# Mutations in a nanobody against a YolD-like protein

A tyrosine on a strand, flanked by isoleucines and a histidine, marks the site this nanobody faces on a YolD-like family protein from Bacillaceae. All structures and binding outcomes here are computed predictions, not laboratory measurements.

Target sequence: MSIMPNEKAMDIQRSMSLAMEYQREISVIYLQNGQILHFIGFIHYWNEETDDIRIINTFGDIIRLKLDEVVILYVLEANSLNINTGHHNL

Starting nanobody, numbered sequentially along the chain: EVQLVESGGGLVQPGGSLRLSCAASGRTDSAIYMGWFRQAPGQEREFVALIPIDDGSADYSDSAKGRFTISRDNAKNTVYLQMNSLKPEDTGVYFCAAFPRSPSDRPYWGQGTQVTVSS

This is the structural model for those sequences.
């Protein structure tokens, strides 16, 4: 069917790159071991060759997942009153 | 704690339509997303649709795009899934889910409502 990453996987990778570049918190919903789980944190590490991803929250909790386990990933907006960025209204 | 109650499932012919409802109660302000997942016998629960509580921008699985619409009634703390052009492969138990704001909390699930698409 397709040798290339599907369109959804490409959108997730772009969102991860943006979140890491701008040090933005993400909200990820993922499927692991038959369970749908949710985590909010910062991407600490992403190996693009193995698709290994580590995410850490403000309490120091860490999750590890593979790119293909991601169901949906949102890049969370910073408080707009304190940050002048162009992320609004895109 | 959030309680979720689904309704609206049933038996329908291919090409038909159903509208599922998910009424949320309890500490509903603790959730930041609500949505729908489905599960056929012997398969993992799969994503169908998700909507943020504060912003109406919805997300859909590839199989749902163009046929299903998720919507929310903020006043009633209720989320709907309008399913059109139903196919036999849409058969399964549809679960409402609520995803809490807490960074490590488990999602809340309803009991599920059966949707069967068969001639």
């Amino acid at each position: 069917m397709s040798i290339m990453p599907n369109e959804k996987a490409m959108d997730i990778q772009r969102s991860m790159s943006l979140a890491m570049e701008y040090q933005r918190e993400i909200s990820v919903i993922y499927l692991q071991n038959g369970q749908i789980l949710h985590f909010i944190g910062f991407i600490h590490y992403w190996n693009e060759e193995t698709d290994d991803i580590r995410i850490i929250n403000t309490f120091g909790d860490i999750i590890r997942l593979k790119l293909d386990e991601v169901v949906i990933l949102y890049v969370l907006e910073a408080n707009s009153l304190n940050i002048n960025t162009g992320h609004h209204n895109l | 704690e959030v309680q979720l109650v689904e309704s609206g499932g049933g038996l329908v012919q291919p090409g038909g339509s159903l509208r599922l409802s998910c009424a949320a109660s309890g500490r509903t302000d603790s959730a930041i997303y609500m949505g729908w997942f489905r599960q056929a016998p012997g398969q993992e629960r799969e994503f169908v649709a998700l909507i943020p509580i504060d912003d109406g921008s919805a997300d859909y699985s590839d199989s749902a795009k163009g046929r299903f619409t998720i919507s929310r009634d903020n006043a009633k703390n209720t989320v709907y899934l309008q399913m059109n052009s139903l196919k036999p492969e849409d058969t399964g138990v549809y679960f409402c889910a609520a995803f809490p704001r807490s960074p490590s909390d488990r999602p809340y699930w309803g009991q599920g409502t059966q949707v069967t698409v068969s001639s």

Initially, binder Tyr33, Leu50 and Asp59 surround that tyrosine, target Tyr74, while binder Phe37, Phe99 and Trp109 cover target Ile36. Each design is built on the best so far, called the template.

## Y33W and A58P

In CDR1, binder Tyr33 hydrogen-bonds to target Ser27 and rests against His38 and Tyr74; framework Ala58 has no stable contact. Of the two designs, the template is the better predicted binder. Trp33 keeps the bond but turns toward target Ile29 and Ile72, and binder Phe47, Leu50 and Asp59 lose contacts. The larger ring may crowd them, though the proline could also contribute.

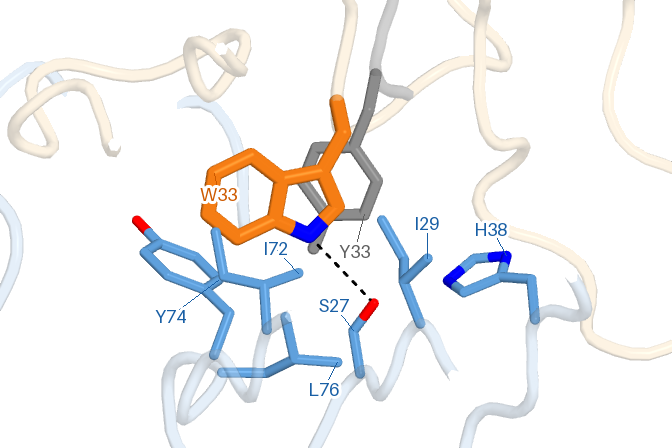
Y33W near target Ser27, Ile29, Ile72 and Tyr74, with the old side chain gray, the new one orange and target residues blue. Only one of the repeated predictions is pictured each time, with dashes for its possible hydrogen bonds; only those that persist from model to model count as bonds in the text.

## R101F and P103M

In CDR3, binder Arg101 grazes target Ile40, and Pro103 skims target residues 38–40 and Asn57. The variant is predicted to perform on par with the template, which stays. Phe101 meets target Ile40 and Met103 reaches target Phe59, but a lost backbone bond from binder Pro100 to target His38 may help offset the gains.

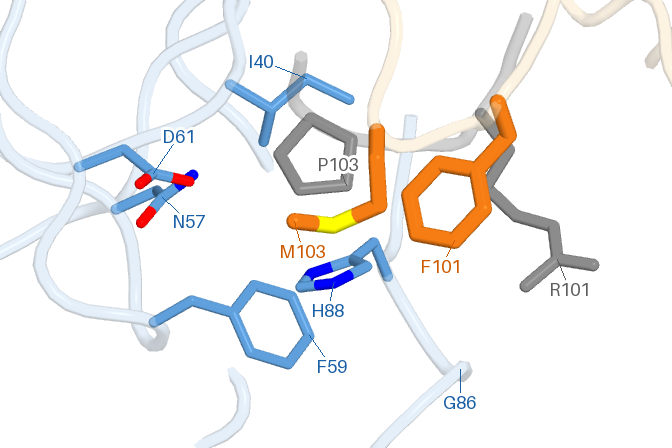
R101F and P103M near target Ile40, Asn57 and Phe59.

## P52H and D105A

Neither Pro52 in CDR2 nor Asp105 in CDR3 contacts the target steadily. Together, the mutations improve predicted binding and enter the template. His52 packs against and hydrogen-bonds to target Tyr74, while Ala105 stays unengaged. Histidine is thus the likelier contributor, though neither mutation is tested alone.

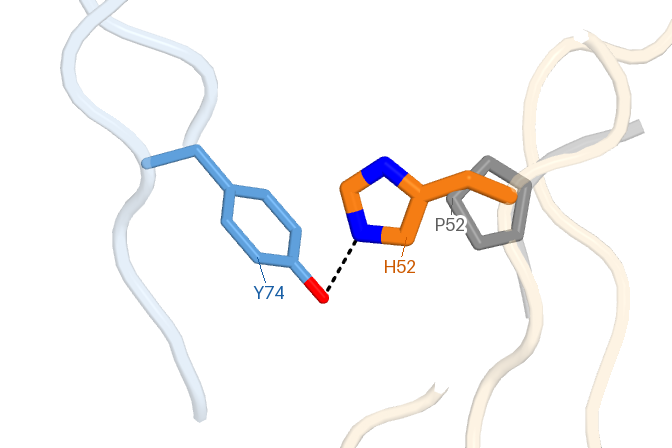
P52H beside target Tyr74, with the old binder laid onto the new pose.

## D59I

Framework Asp59 lies against target Ile72 and Tyr74, hydrogen-bonding to the latter. Between variant and template, the template is by far the better predicted binder. The variant cannot be placed reliably. Isoleucine's side chain cannot hydrogen-bond, which may explain the loss.

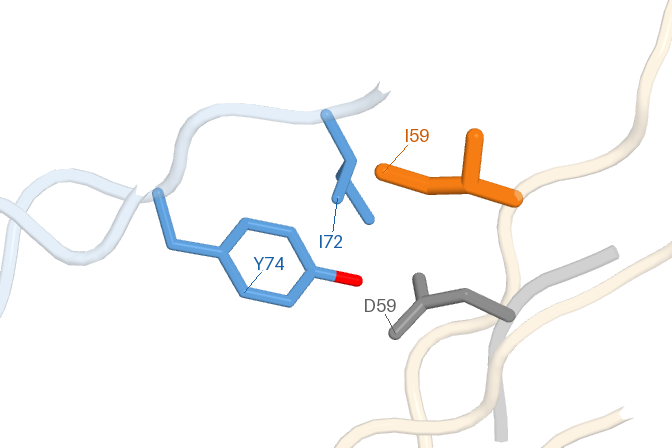
D59I beside target Ile72 and Tyr74.

## D54A and R101Y

Binder Asp54, in CDR2, has no lasting contact, and Arg101 brushes target Ile40 and Leu90. Modelled performance matches the template, which is retained. Tyr101 settles against both target residues while Ala54 stays free, so this added packing appears to bring little.

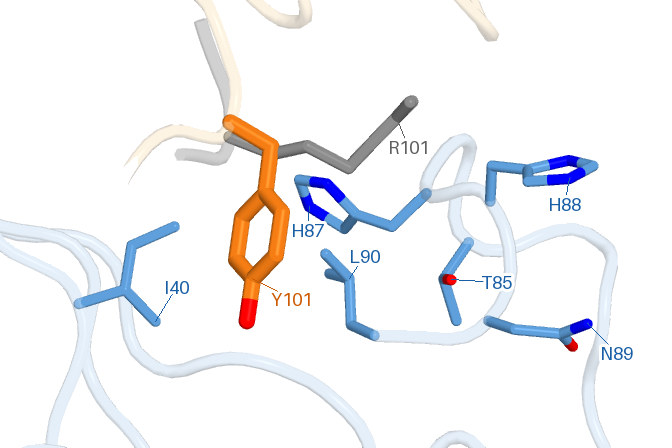
R101Y near target Ile40 and Leu90.

## Y33W and R101Y

Binder Tyr33 contacts target Ser27, His38 and Tyr74, while Arg101 only grazes the target. This pair is a large setback for predicted binding. Trp33 again moves onto target Ile29 and Ile72, and Tyr101 meets target Ile40, His88 and Leu90. The pose shifts and framework contacts rearrange, suggesting that tryptophan is too bulky here.

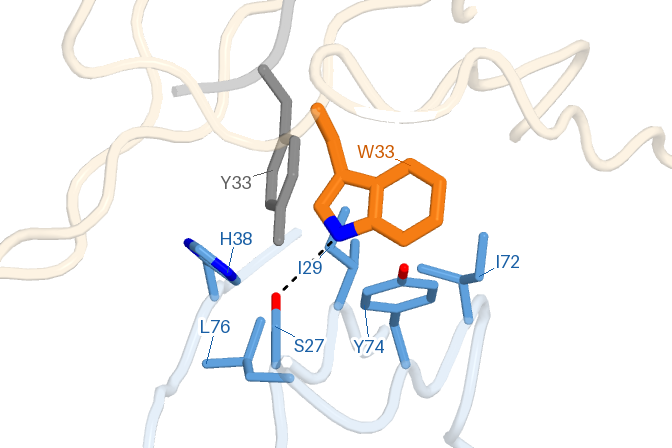
Y33W among target Ser27, Ile29, Ile72 and Tyr74.

## R101Y

Binder Arg101, lightly touching target Ile40 and Leu90, now changes alone. Neither design is the better predicted binder, so the template stands. Tyr101 packs against target Ile40 without evident benefit, which implicates Trp33 in the preceding loss.

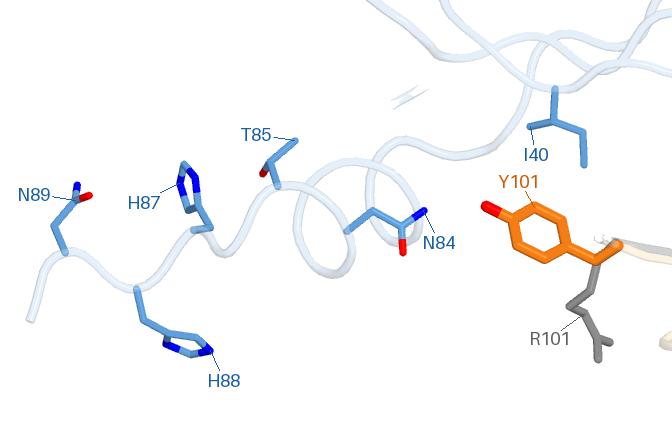
R101Y near target Ile40 and His88.

## Y33T and R101Y

Binder Tyr33 bonds to target Ser27 and leans on His38 and Tyr74; binder Arg101 remains peripheral. The variant is predicted to outperform the template and replaces it. Thr33 only brushes target Ile29, but the pose shifts. Binder Ile32 gains target Ser27, Ile40 and Leu76, while Tyr101 hydrogen-bonds to target Glu25 and covers Ile40 and Leu76. Since R101Y alone is neutral, the smaller residue 33 probably allows a seating that puts the tyrosine to use.

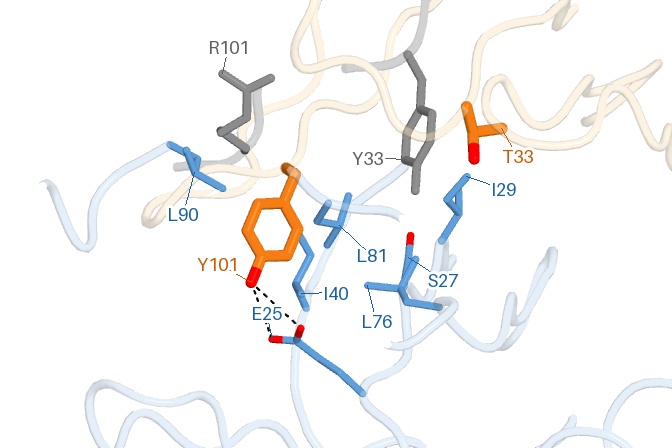
Y33T and R101Y near target Glu25, Ile29, Ile40 and Leu76.

## D54A

Binder Asp54 now skims target Tyr74, Glu77 and Ser80. The mutation is neutral for predicted binding and is not kept. Ala54 makes no stable contact, suggesting that the carboxylate contributes little in this template.

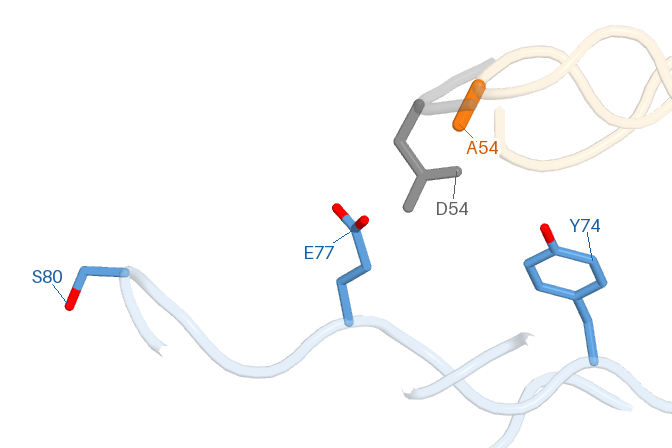
D54A near target Tyr74, Glu77 and Ser80.

## F99P and Y101F

In CDR3, Phe99 covers target Ile29, Ile36 and His38, and Tyr101 bonds to target Glu25. Of the two designs, the template is much the stronger predicted binder. No dependable pose emerges. Losing the central ring, constraining the backbone or removing the hydroxyl could each be responsible.

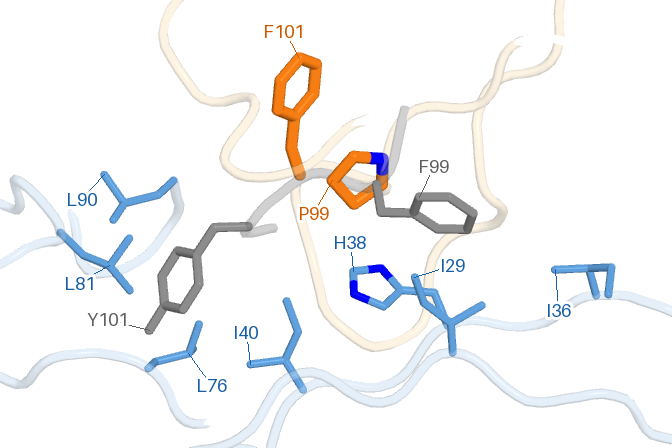
F99P and Y101F laid onto the earlier pose, near target Ile29, Ile36, His38 and Ile40.

## D54S and A105G

Binder Asp54 is marginal, whereas Ala105 now sits against target His38, Phe39 and Ile40, with a backbone bond to His38. The variant performs worse in prediction and is dropped. The pose shifts, Ser54 is unengaged, and Gly105 keeps only the bond. Given the neutral D54A, glycine's missing methyl group and added flexibility are the likelier causes.

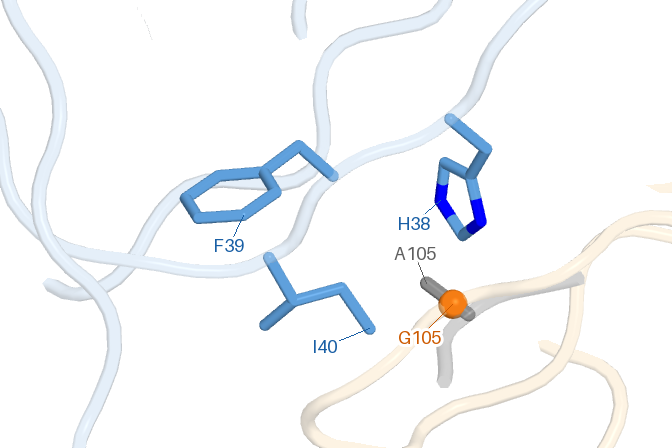
A105G beside target His38, Phe39 and Ile40.

## T33A and P100T

Binder Thr33 grazes target Ile29, and CDR3 Pro100 grazes target His38 and Ile40. The pair sets predicted binding back. Neither replacement gains contact, and in a shifted pose binder Ile32 and Tyr101 both lose target Leu76. One or both original residues may help position the loops.

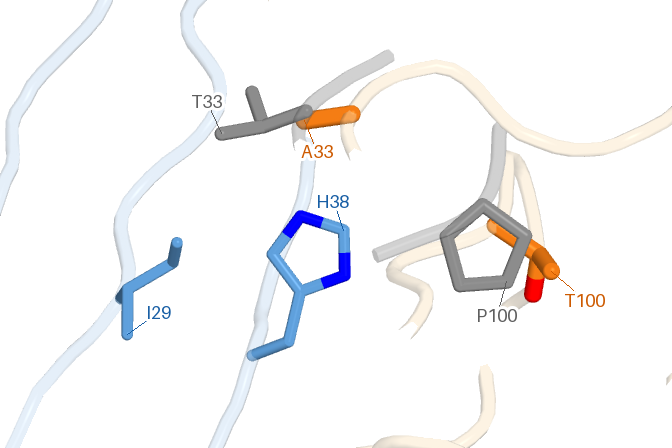
T33A and P100T near target Ile29 and His38.

## S30R

Binder Ser30, in CDR1, has no steady partner on the target. Of the two designs, the variant is the better predicted binder and becomes the template. Arg30 also lacks a steady partner. Binder Phe47 regains target Ile72, but the contacts do not clearly explain the gain.

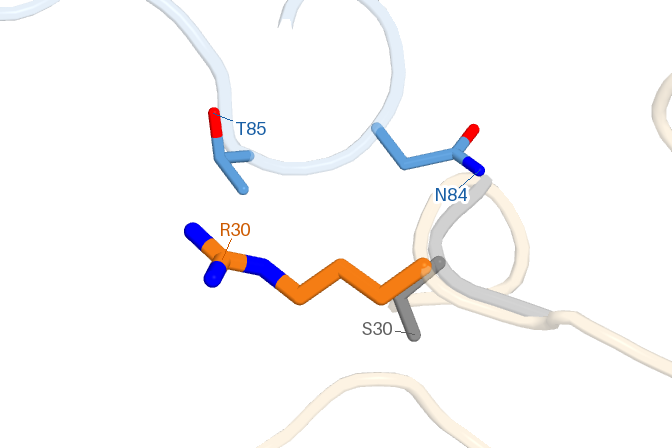
S30R with target Asn84 and Thr85.

## H52L and F99L

Binder His52 rests on target Tyr74, and Phe99 on target Ile29, Ile36 and His38. The variant is predicted to perform far worse than the template. Its placement is uncertain; leucine may be a poor substitute for a flat ring at either position.

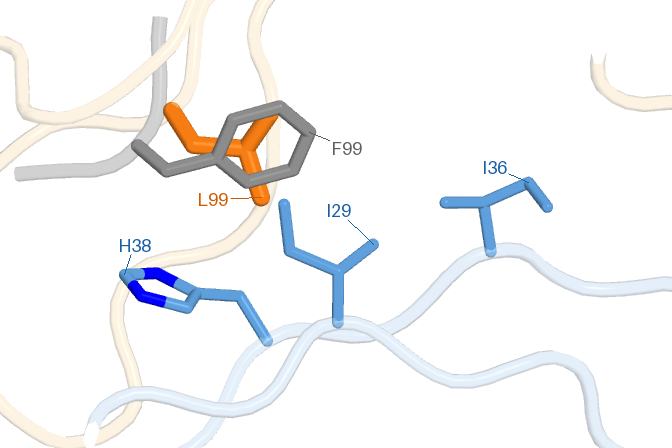
F99L near target Ile29, Ile36 and His38.

## I32T and D54N

In CDR1, Ile32 contacts target Ser27, Ile40, Tyr74 and Leu76, while binder Asp54 now hydrogen-bonds to Tyr74. These mutations are a major setback for predicted binding. Thr32 retains only target Leu76, and Asn54 loses the bond. Reduced hydrophobic packing is a plausible cause, though the two effects are not separated.

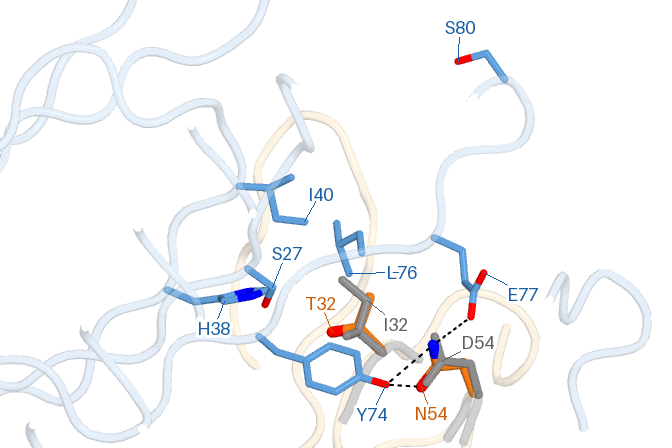
I32T and D54N near target Ser27, Ile40, Tyr74 and Leu76.

## H52N and P100L

Binder His52 lies against target Tyr74, and Pro100 brushes target His38 and Ile40. Of the two designs, the template is expected to bind better. Asn52 scarcely reaches Tyr74, binder Asp54 loses its bond there, and Leu100 adds no packing. Losing the histidine ring or the proline's rigidity may be responsible.

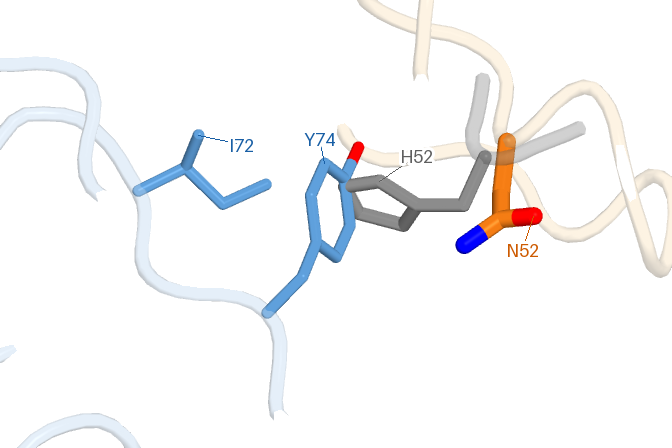
H52N beside target Ile72 and Tyr74.

## The final design and what the target favors

The best design carries S30R, Y33T, P52H, R101Y and D105A. It is predicted to bind far better than the starting nanobody, with a confidently modelled interface.

Final sequence: EVQLVESGGGLVQPGGSLRLSCAASGRTDRAITMGWFRQAPGQEREFVALIHIDDGSADYSDSAKGRFTISRDNAKNTVYLQMNSLKPEDTGVYFCAAFPYSPSARPYWGQGTQVTVSS

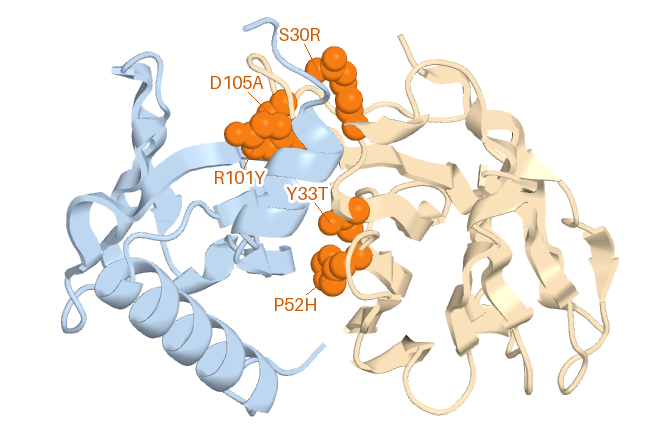
The final complex, with the target pale blue, the binder pale orange and the mutated side chains as orange spheres.

The predictions favor hydrophobic coverage of the target's strands. Binder Phe37, Phe99 and Trp109 place aromatic rings on target Ile36, binder Phe47 and Leu50 cover target Ile72, and the aliphatic binder Ile32 spans target Ile40, Tyr74 and Leu76.

Around target Tyr74, they favor a ring at binder position 52 and nearby hydrogen-bond partners, supplied by binder Asp54 and Asp55. Tyrosine at binder position 101 bonds to target Glu25 when paired with the small Thr33, and binder Ala105 adds compact packing and a backbone bond at target His38. Binder Arg30 is favored for reasons that remain unclear.

The predictions disfavor tryptophan at binder position 33 and isoleucine at 59. On the evidence of paired mutations only, they also argue against replacing binder Ile32, His52, Phe99 or Pro100, or trimming Ala105 to glycine.